# Editing an antibody Fv against a bacterial ArsC family reductase

The target was a bacterial ArsC family reductase, possibly a single domain of the protein.

Target sequence: MAITLYGIKNCDTIKKARKWLDEAGIDYRFHDHRADGLNPDDLDSWLAKLGWEALLNSRGTTFRALPDEAKQGLDTAKARALLLENPAMIKRPLLDRDGELTLGFKADHYQSLFSR

Starting Fv: VH: QVQLVQSGAEVKKPGASVKVSCKASGYDFEDQITNWVRQAPGQGLEWMGWILPLLDKTDYAQKVQGRVTMTADTSTSTAYMDLRSLRSDDTAVYYCAREDVIDGYSLIDVWGQGTTVTVSS VL: DIVMTQTPLSLSVTPGQPASISCKSSQSLVDTFGYSWLYWYLQKPGQPPQLLIYEVSNRFSGVPDRFSGSGSGTDFTLKISRVEAEDVGIYYCMQSLELRNTFGQGTKVEIK

Backbone model:
């Protein structure tokens, strides 16, 4: 099973998720959107599976700080452009378990995912 | 771990300027908002503005617009608030506070210790 | 700017009794995505403010469950089900619509 955790390395929630995975003995790869870049093909796959409303953090400070014009009339194409320009607006962590995607981290949820 | 450490107390005369620093550690300073909030003696909290280094963007409260400049040095993870043309009613404790995305929510969760600025003739 | 009005401005509470603080905004705090940008802070004597409640009703990490937030639109309430000595301080509501923050006047909570 190929397991990748996506996010931004020094984010508090990423640190918590990585700590949980390490302590659970899970073999995974961490991908830092800032350091390692954002692959447009990966983003297109995530947008297709989850939809832009799920993937874009419209509660986050980076999105909220954008000009109003950038935030109007959102669709998949416009969200894709925003996320490529500022990957910090991708909800994090994103856990990929052999194509099964999970957004966000809660220890109880990860326990359920890896206990099956 | 996450910590904001501010510069020391300042005493200024009316008409002068003050620059308060706020050194961040334990997080990615560049992609998080740093807010500035002040509190005059015996008064409530007053938001002054914020800076987001990632977008090279600031926003200021109307009351201080034109007198304040907020800057950041990402190489030292330090935010600065420069308030000009000081008046006696600028006497306050000045706080920096980080705003981060935690579990998908925008939160102002960590505050500096405060910097007392006294403006008197 | 959005005006935040707190009532009462001062409370004196017997230990173990409930307290309730009202916060009213001059306009709706709900944005175009349906999020409501209302927060509660506590400033204990001699300390910086600390976050209690975010987005109306969510308790921040480490905040006891005796604290609860509720409300919608323009009317919001913070409740403390049983006030303890450590709850003494000044409580502020804050709005963050469009990241242009404004605070209420504060409510001082004391133990009598």
């Amino acid at each position: 099973m190929a397991i990748t955790l996506y996010g931004i390395k020094n984010c508090d929630t990423i640190k918590k998720a990585r700590k949980w995975l390490d302590e659970a003995g899970i073999d995974y790869r961490f991908h830092d959107h800032r350091a390692d870049g954002l692959n447009p093909d990966d983003l297109d796959s995530w947008l297709a599976k989850l939809g832009w409303e799920a993937l874009l953090n419209s509660r986050g400070t980076t999105f909220r700080a954008l000009p109003d014009e950038a935030k109007q009339g959102l669709d998949t194409a416009k969200a894709r452009a925003l996320l490529l320009e500022n990957p910090a607006m991708i909800k994090r962590p994103l856990l990929d378990r052999d194509g099964e995607l999970t957004l966000g981290f809660k220890a109880d949820h990860y326990q359920s995912l890896f206990s099956r | 771990q996450v910590q904001l450490v501010q510069s020391g107390a300042e005493v200024k005369k009316p008409g002068a300027s003050v620059k308060v620093s706020c050194k961040a550690s334990g997080y990615d300073f560049e992609d998080q908002i740093t807010n500035w909030v002040r509190q005059a003696p015996g008064q409530g909290l007053e938001w002054m503005g914020w800076i987001l280094p990632l977008l090279d963007k600031t926003d200021y409260a109307q009351k201080v617009q034109g007198r304040v400049t907020m800057t950041a040095d990402t190489s030292t993870s330090t935010a600065y608030m420069d308030l000009r043309s000081l008046r006696s009613d600028d006497t306050a404790v000045y706080y920096c506070a980080r705003e981060d995305v935690i579990d998908g929510y925008s939160l102002i969760d960590v505050w500096g210790q405060g910097t007392t600025v006294t403006v008197s003739s | 700017d959005i005006v935040m009005t707190q009532t009462p401005l001062s409370l004196s509470v017997t230990p173990g009794q409930p307290a309730s603080i009202s916060c009213k905004s001059s306009q709706s705090l709900v944005d175009t995505f349906g999020y409501s940008w209302l927060y509660w802070y506590l400033q204990k004597p001699g300390q910086p403010p600390q976050l209690l409640i975010y987005e109306v009703s969510n308790r921040f990490s480490g905040v006891p469950d005796r604290f609860s937030g509720s409300g919608s639109g323009t009317d919001f309430t913070l409740k403390i089900s049983r006030v303890e000595a450590e709850d003494v301080g000044i409580y502020y509501c804050m709005q963050s619509l469009e990241l242009r923050n404004t605070f209420g006047q504060g409510t001082k909570v004391e133990i009598k």

The site centred on a target loop and helix running from Asn57 to Ala65, with further contacts around Asn10 and Arg34. Numbering is sequential along each chain. Antibody residues are marked heavy or light, and all others belong to the target. Every structure and outcome here was computed, and none was measured experimentally.

## Heavy E99Y + light Y39E + light S96D + light E98Y

Predicted binding after these edits was about on par with the start. Heavy Tyr99 still lay against Thr61 but lacked the glutamate's salt bridge to Arg64, while light Asp96 formed one in place of a hydrogen bond. Light Glu39 had no steady partner, and light Tyr98 removed a negative charge near Asp68. Moving the salt bridge between chains may have been an even trade. The starting design was retained.

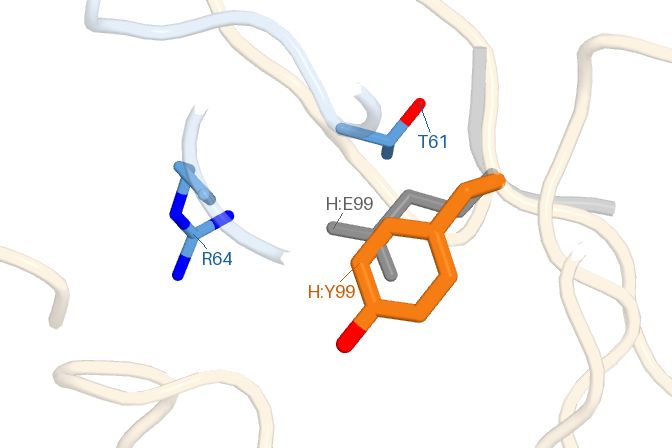
Heavy E99Y is shown with the old side chain in gray, the new one in orange, and target Thr61 and Arg64 in blue. Here and below, any dashes link polar atoms that lie close in one sampled model; the text follows the consensus of the predictions, so the two can differ.

## Heavy Y105S

The model predicted improved binding for heavy Y105S. The tyrosine had rested against Arg59, whereas serine only grazed it. However, neighbouring heavy Ser106 gained a backbone-to-backbone hydrogen bond with Arg59, and heavy Leu54 settled against Thr62, although light Tyr35 lost Ser58. The smaller side chain probably let the two backbones fit together more closely. The edit was carried forward.

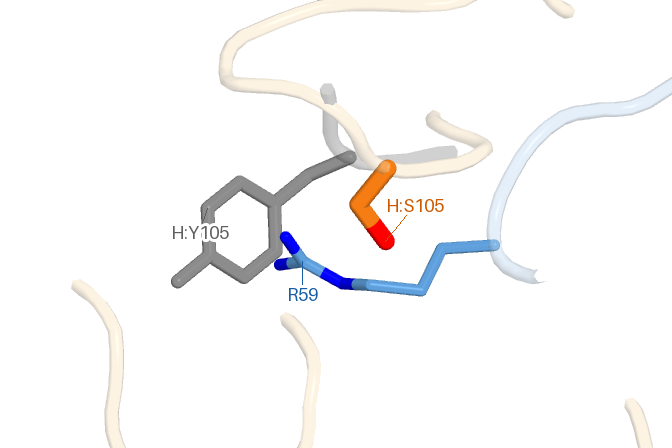
Heavy Y105S is shown beside target Arg59.

## Heavy E99K + heavy V101Q + light F33Q

With these edits, the complex was expected to be less stable than that of the best design so far. Heavy Lys99 replaced a salt bridge to Arg64 with a nearby positive charge. Light Gln33 hydrogen-bonded to Ser58 but gave up the ring's packing against Phe63 and Leu74. Repulsion and lost hydrophobic contact plausibly outweighed the new hydrogen bonds, including that of heavy Gln101 to Asn57. The mutant was dropped.

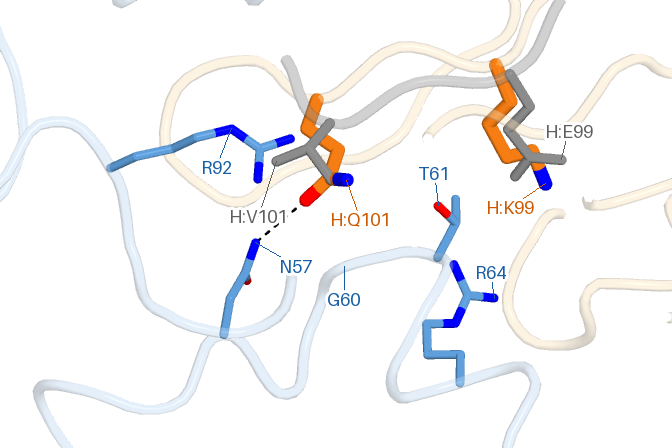
Heavy V101Q + heavy E99K are shown with target Asn57, Gly60, Thr61, Arg64 and Arg92.

## Heavy G104F + light T32S + light S96D

Edited this way, the Fv was predicted to bind more strongly. Heavy Phe104 kept the glycine's backbone hydrogen bond to Asn57 and laid its ring against Lys91, Leu103 and Gly104. Light Asp96 formed a salt bridge with Arg64 as heavy Glu99 lost its own, and light position 32 remained out of contact. The newly covered surface was a likely contributor, though no mutant isolated it. All three edits were kept.

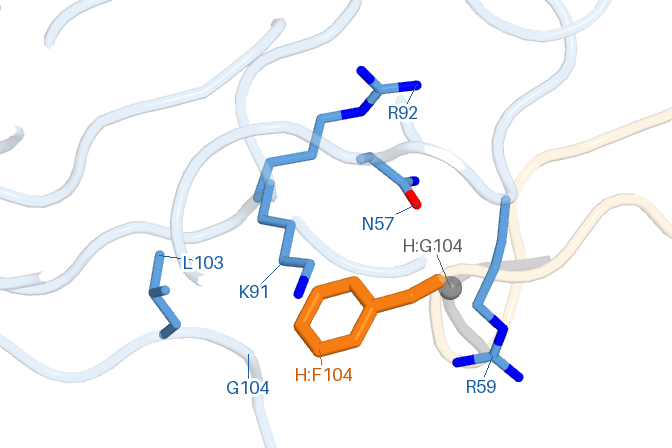
Heavy G104F is shown among target Asn57, Arg59, Lys91, Arg92, Leu103 and Gly104.

## Heavy Y27S + heavy E99K + heavy F104D + light D96Q

This mutant gave a large loss of predicted affinity. Heavy Asp104 lost the ring's packing and the backbone bond to Asn57, bonding to Arg59 instead. Light Gln96 could not form the salt bridge to Arg64, and heavy Lys99 put a positive charge beside that arginine. Heavy Ser27, like the tyrosine, only skimmed the target. The loss probably combined poorer packing with poorer charge matching, and the edits were discarded.

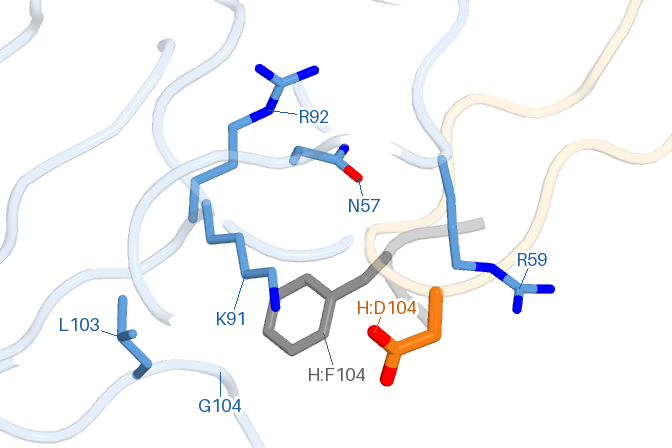
Heavy F104D is shown with target Asn57, Arg59, Lys91, Arg92, Leu103 and Gly104.

## Heavy D31E + heavy E99M + light D96S + light E98N

Modelled binding after these edits was better than that of the best design so far. Heavy Glu31, one methylene longer than aspartate, kept the salt bridge to Arg34, added one to Arg92 and touched Ala88. Heavy Met99 preserved the packing against Thr61. Light Ser96 returned to hydrogen bonding with Arg64 in place of the salt bridge, and light position 98 stayed marginal. Glutamate's reach offered a plausible explanation, but the edits were not separated. All four were carried forward.

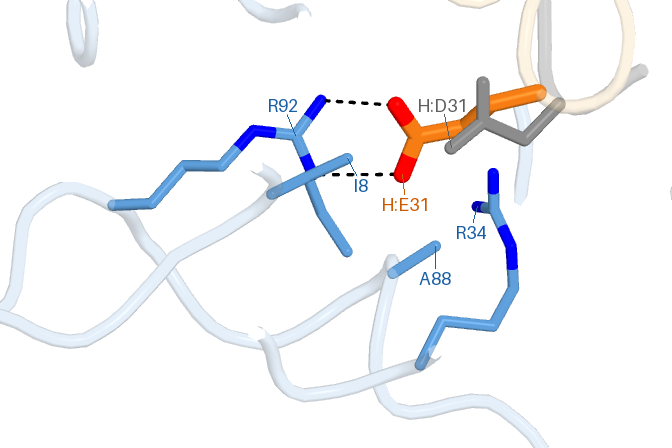
Heavy D31E is shown with target Ile8, Arg34, Ala88 and Arg92.

## Heavy D56G

The model returned essentially unaltered binding for heavy D56G. Neither residue made a lasting contact with the target, which suggested that this side chain contributed little. The edit was not adopted.

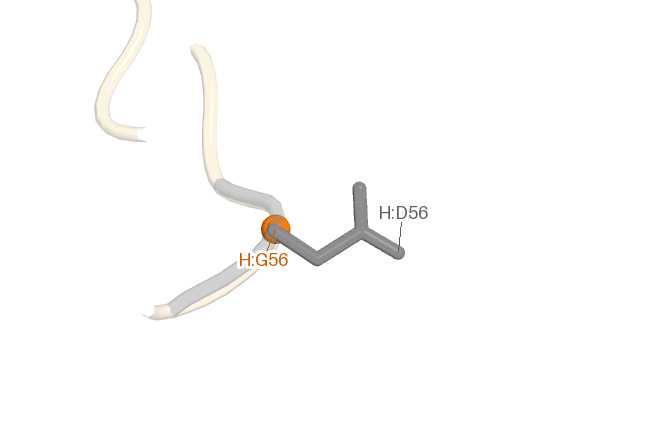
Heavy D56G is shown with no target residue close enough to draw.

## Light S96R

Once the Fv acquired light S96R, the complex was predicted to be less stable. Serine had hydrogen-bonded to Arg64 through both backbone and side chain. Arginine lost those bonds and brought a like charge close, while heavy Met99 and heavy Val101 came away from Thr61 and Gly60. Charge and bulk probably both hurt, despite a new salt bridge from light Asp31 to Arg64. Serine stayed.

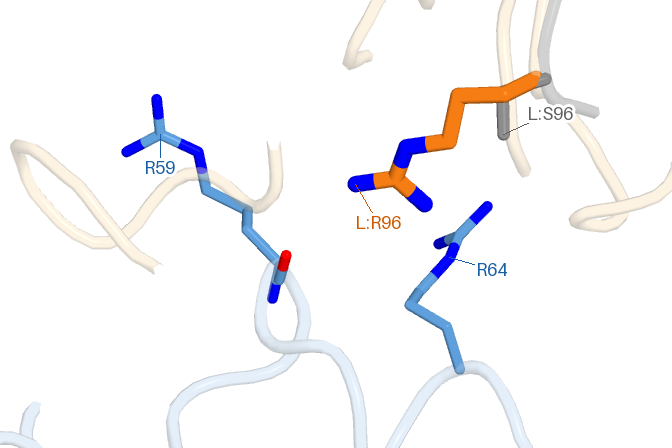
Light S96R is shown beside target Arg59 and Arg64.

## Heavy S105E + light L97Y + light N98F

This mutant was expected to bind less strongly. Heavy Glu105 gained packing and a salt bridge with Arg59, but heavy Asp103 lost its backbone hydrogen bond to the same residue. Both light-chain aromatics gave up faint contacts with Arg64 and found little in return. The result fitted a preference for a small residue at heavy position 105, although the contacts did not settle the cause. None of the edits was kept.

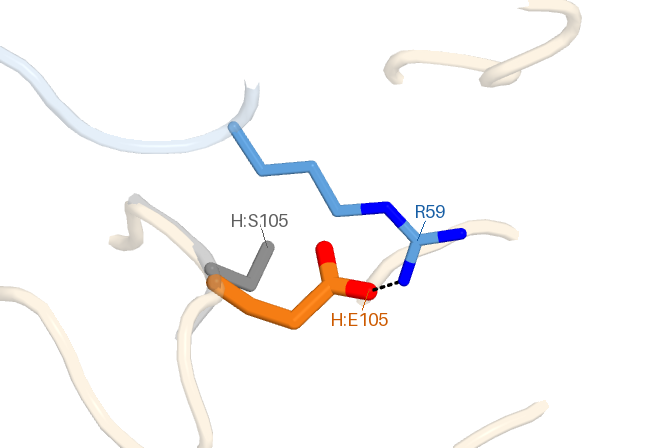
Heavy S105E is shown beside target Arg59.

## Heavy L52D

With heavy L52D, the model suggested far less avid binding. Leucine had only brushed Thr61, Thr62 and Ala65, yet aspartate made no steady contact and the Fv shifted on the target. Heavy Asp28 lost Ile8 and Arg34, and heavy Gly26 lost Lys15. The leucine may have supported the surrounding loops in a spot poorly suited to a charge. It was retained.

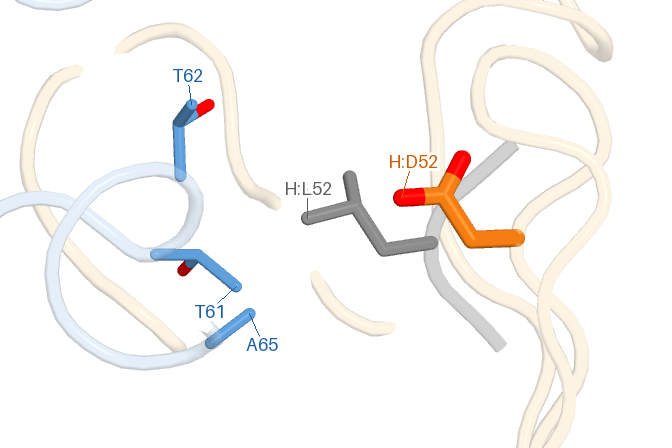
Heavy L52D is shown with target Thr61, Thr62 and Ala65.

## Heavy Y27R + heavy S106D + light L99Y

Computed binding after these edits was far worse than that of the best design so far. Heavy Ser106 had contacted Arg59, Thr61 and Arg64, whereas aspartate paired with Lys16 instead. Heavy Arg27 formed a salt bridge to Asp12 but sat near positive Lys15, and light Tyr99 added hydrogen bonds to Thr61 and Arg64. These gains apparently could not replace the serine's network. The mutant was set aside.

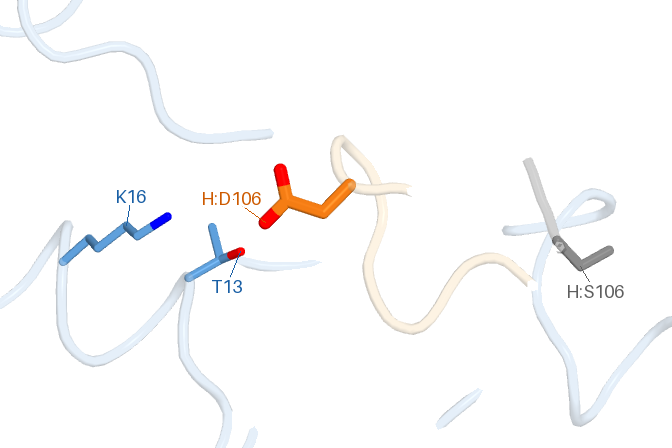
Heavy S106D is shown with target Thr13 and Lys16, with the old binder laid onto the new pose.

## Heavy G26N + heavy D28Y + heavy D103E

The model predicted roughly unchanged binding for this mutant. Heavy Asn26 lost the backbone bond to Lys15, and heavy Glu103 lost the one to Arg59. Heavy Tyr28 gave up Ile8 and Arg34 and scarcely reached Asn10. Heavy Glu30 took over the Arg34 salt bridge from heavy Glu31, whose backbone now bonded to Thr61. That rearrangement may have offset the losses. The edits were not carried forward.

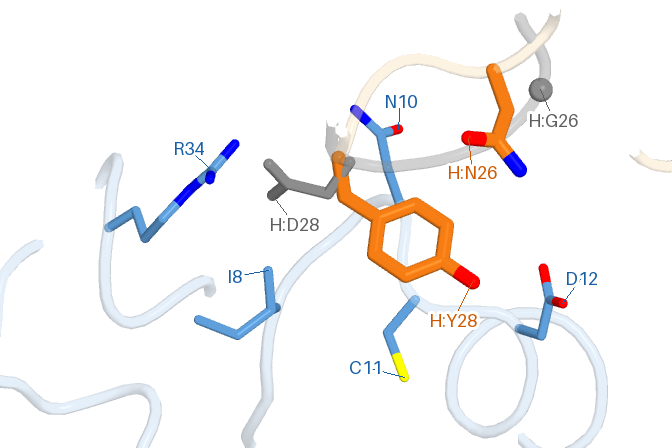
Heavy D28Y + heavy G26N are shown with target Ile8, Asn10, Cys11, Asp12 and Arg34.

## Heavy L52Y + heavy F104D + light W37E + light L99W

With these edits, the complex was expected to be far less stable. The Fv could not be placed reliably, so its new contacts were unknown. Previously, heavy Phe104 had covered Lys91 and Gly104, light Trp37 had lain against Arg59 and Arg64, and both leucines had bordered Ala65. Replacing aromatics with acids while enlarging the leucines may have spoiled the fit. The mutant was dropped.

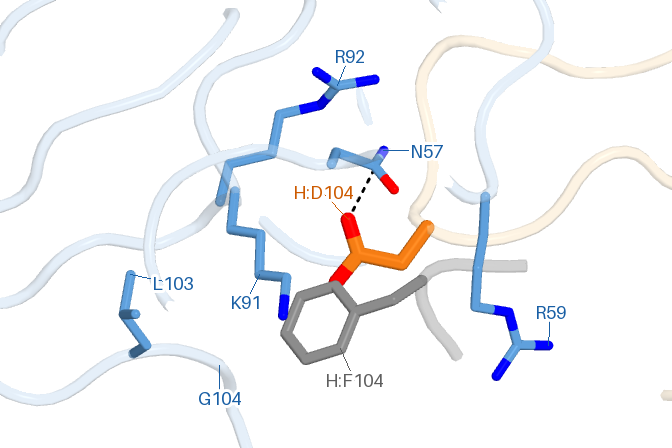
Heavy F104D is drawn with target Asn57, Arg59, Lys91, Arg92, Leu103 and Gly104.

## Heavy S105V + heavy S106F + light S96R

So edited, the Fv was predicted to bind much less strongly. Heavy Phe106 lost the serine's hydrogen bonds and lay against Asp12 and Lys16, while heavy Val105 met Gly104 instead of Arg59. Light Arg96 again placed a positive charge by Arg64. Since that edit alone had cost less, the heavy-chain edits probably added to the damage. All three serines stayed.

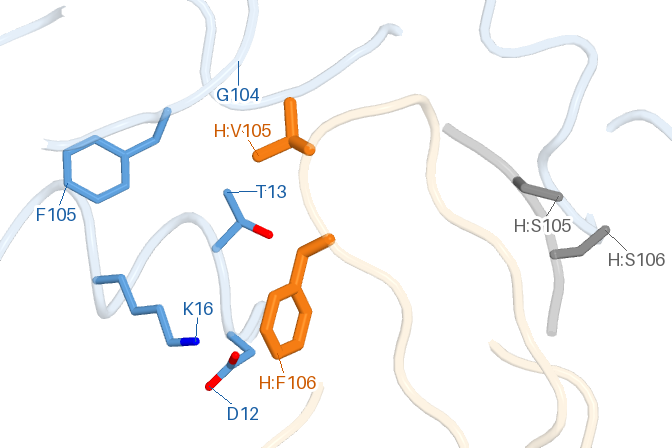
Heavy S106F + heavy S105V are shown with target Asp12, Thr13, Lys16, Gly104 and Phe105, with the old binder laid onto the new pose.

## Heavy I33T + light Y35Q + light L99D

This mutant showed a loss of predicted affinity. Light Asp99 gained a salt bridge to Arg64 but lost Ala65, and heavy Ser106 no longer hydrogen-bonded to Arg64. Heavy Thr33 hardly reached Thr61, where isoleucine had packed, while light Gln35 still contacted Arg59. The added charge pair seemingly did not make up for the lost contacts, and the edits were discarded.

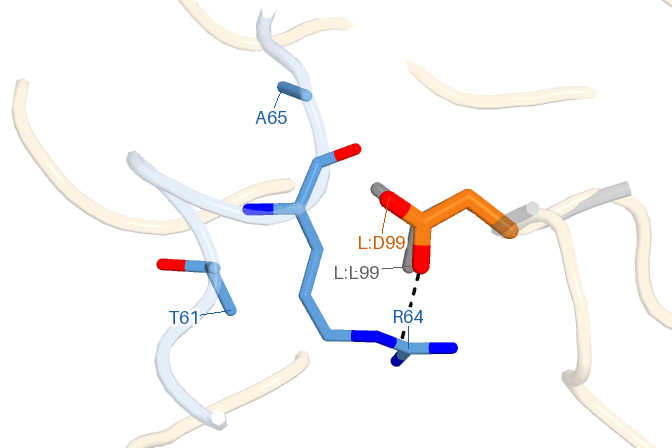
Light L99D is shown with target Thr61, Arg64 and Ala65.

## Light L99Q

With light L99Q, the model suggested binding much as before. Glutamine stayed against Arg64 and added a hydrogen bond to it, but lost the leucine's contact with Ala65. The exchange appeared to be about even, and leucine was kept.

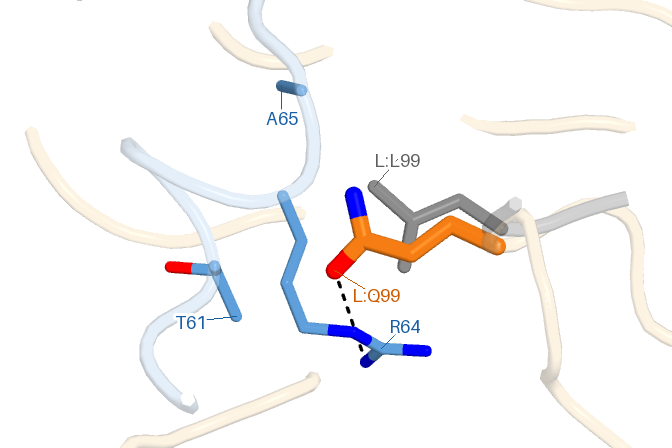
Light L99Q is shown with target Thr61, Arg64 and Ala65.

## Heavy V101T

Predicted binding after heavy V101T was about level with the best design so far. Valine had rested on Gly60, whereas threonine lightly touched Asn57, Gly60 and Thr61. Their similar size and branching probably made the swap tolerable. The edit was not adopted.

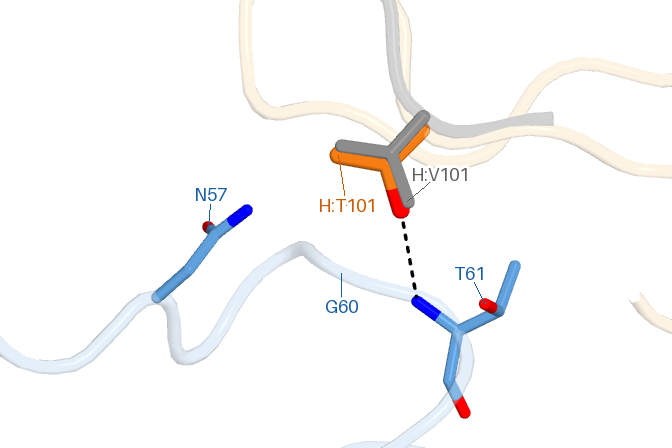
Heavy V101T is shown with target Asn57, Gly60 and Thr61.

## The final design

The best design overall carried heavy D31E + heavy E99M + heavy G104F + heavy Y105S + light T32S + light E98N, with light position 96 back at its original serine. It was predicted to bind far better than the start, and its interface was modelled with confidence.

Final Fv: VH: QVQLVQSGAEVKKPGASVKVSCKASGYDFEEQITNWVRQAPGQGLEWMGWILPLLDKTDYAQKVQGRVTMTADTSTSTAYMDLRSLRSDDTAVYYCARMDVIDFSSLIDVWGQGTTVTVSS VL: DIVMTQTPLSLSVTPGQPASISCKSSQSLVDSFGYSWLYWYLQKPGQPPQLLIYEVSNRFSGVPDRFSGSGSGTDFTLKISRVEAEDVGIYYCMQSLNLRNTFGQGTKVEIK

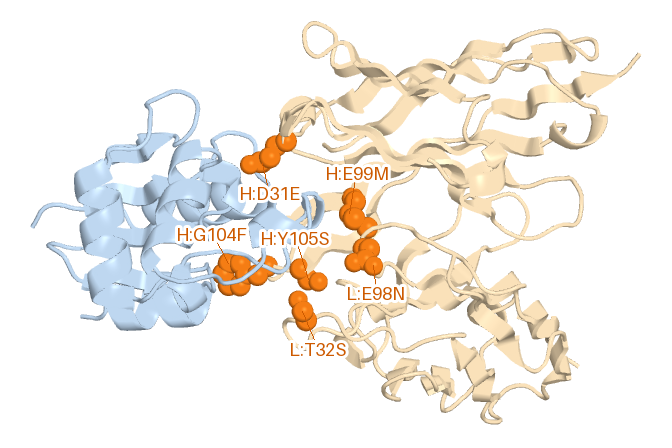
The final complex is shown with the target in pale blue, the binder in pale orange, and side chains that differ from the start as orange spheres.

## What the target wanted from a binder

The predictions favored a close fit around Arg59, Thr61 and Arg64. Small serines suited heavy positions 105 and 106 and light position 96, the latter two supplying hydrogen bonds. Light Trp37 lay against both arginines, and light Glu55 paired with Arg59.

Around this centre, the favored designs had hydrophobic side chains: heavy Ile33 and heavy Leu52 by the helix, light Phe33 against Phe63 and Leu74, and heavy Phe104 against Lys91 and Gly104. A long acidic side chain at heavy position 31 reached both Arg34 and Arg92. Of these, only heavy Leu52 was tested alone.

The predictions argued against positive charge near Arg64, acids at heavy positions 52 and 104, and bulk or charge at heavy position 106. New salt bridges were no dependable gain when they came at the cost of existing packing or hydrogen bonds.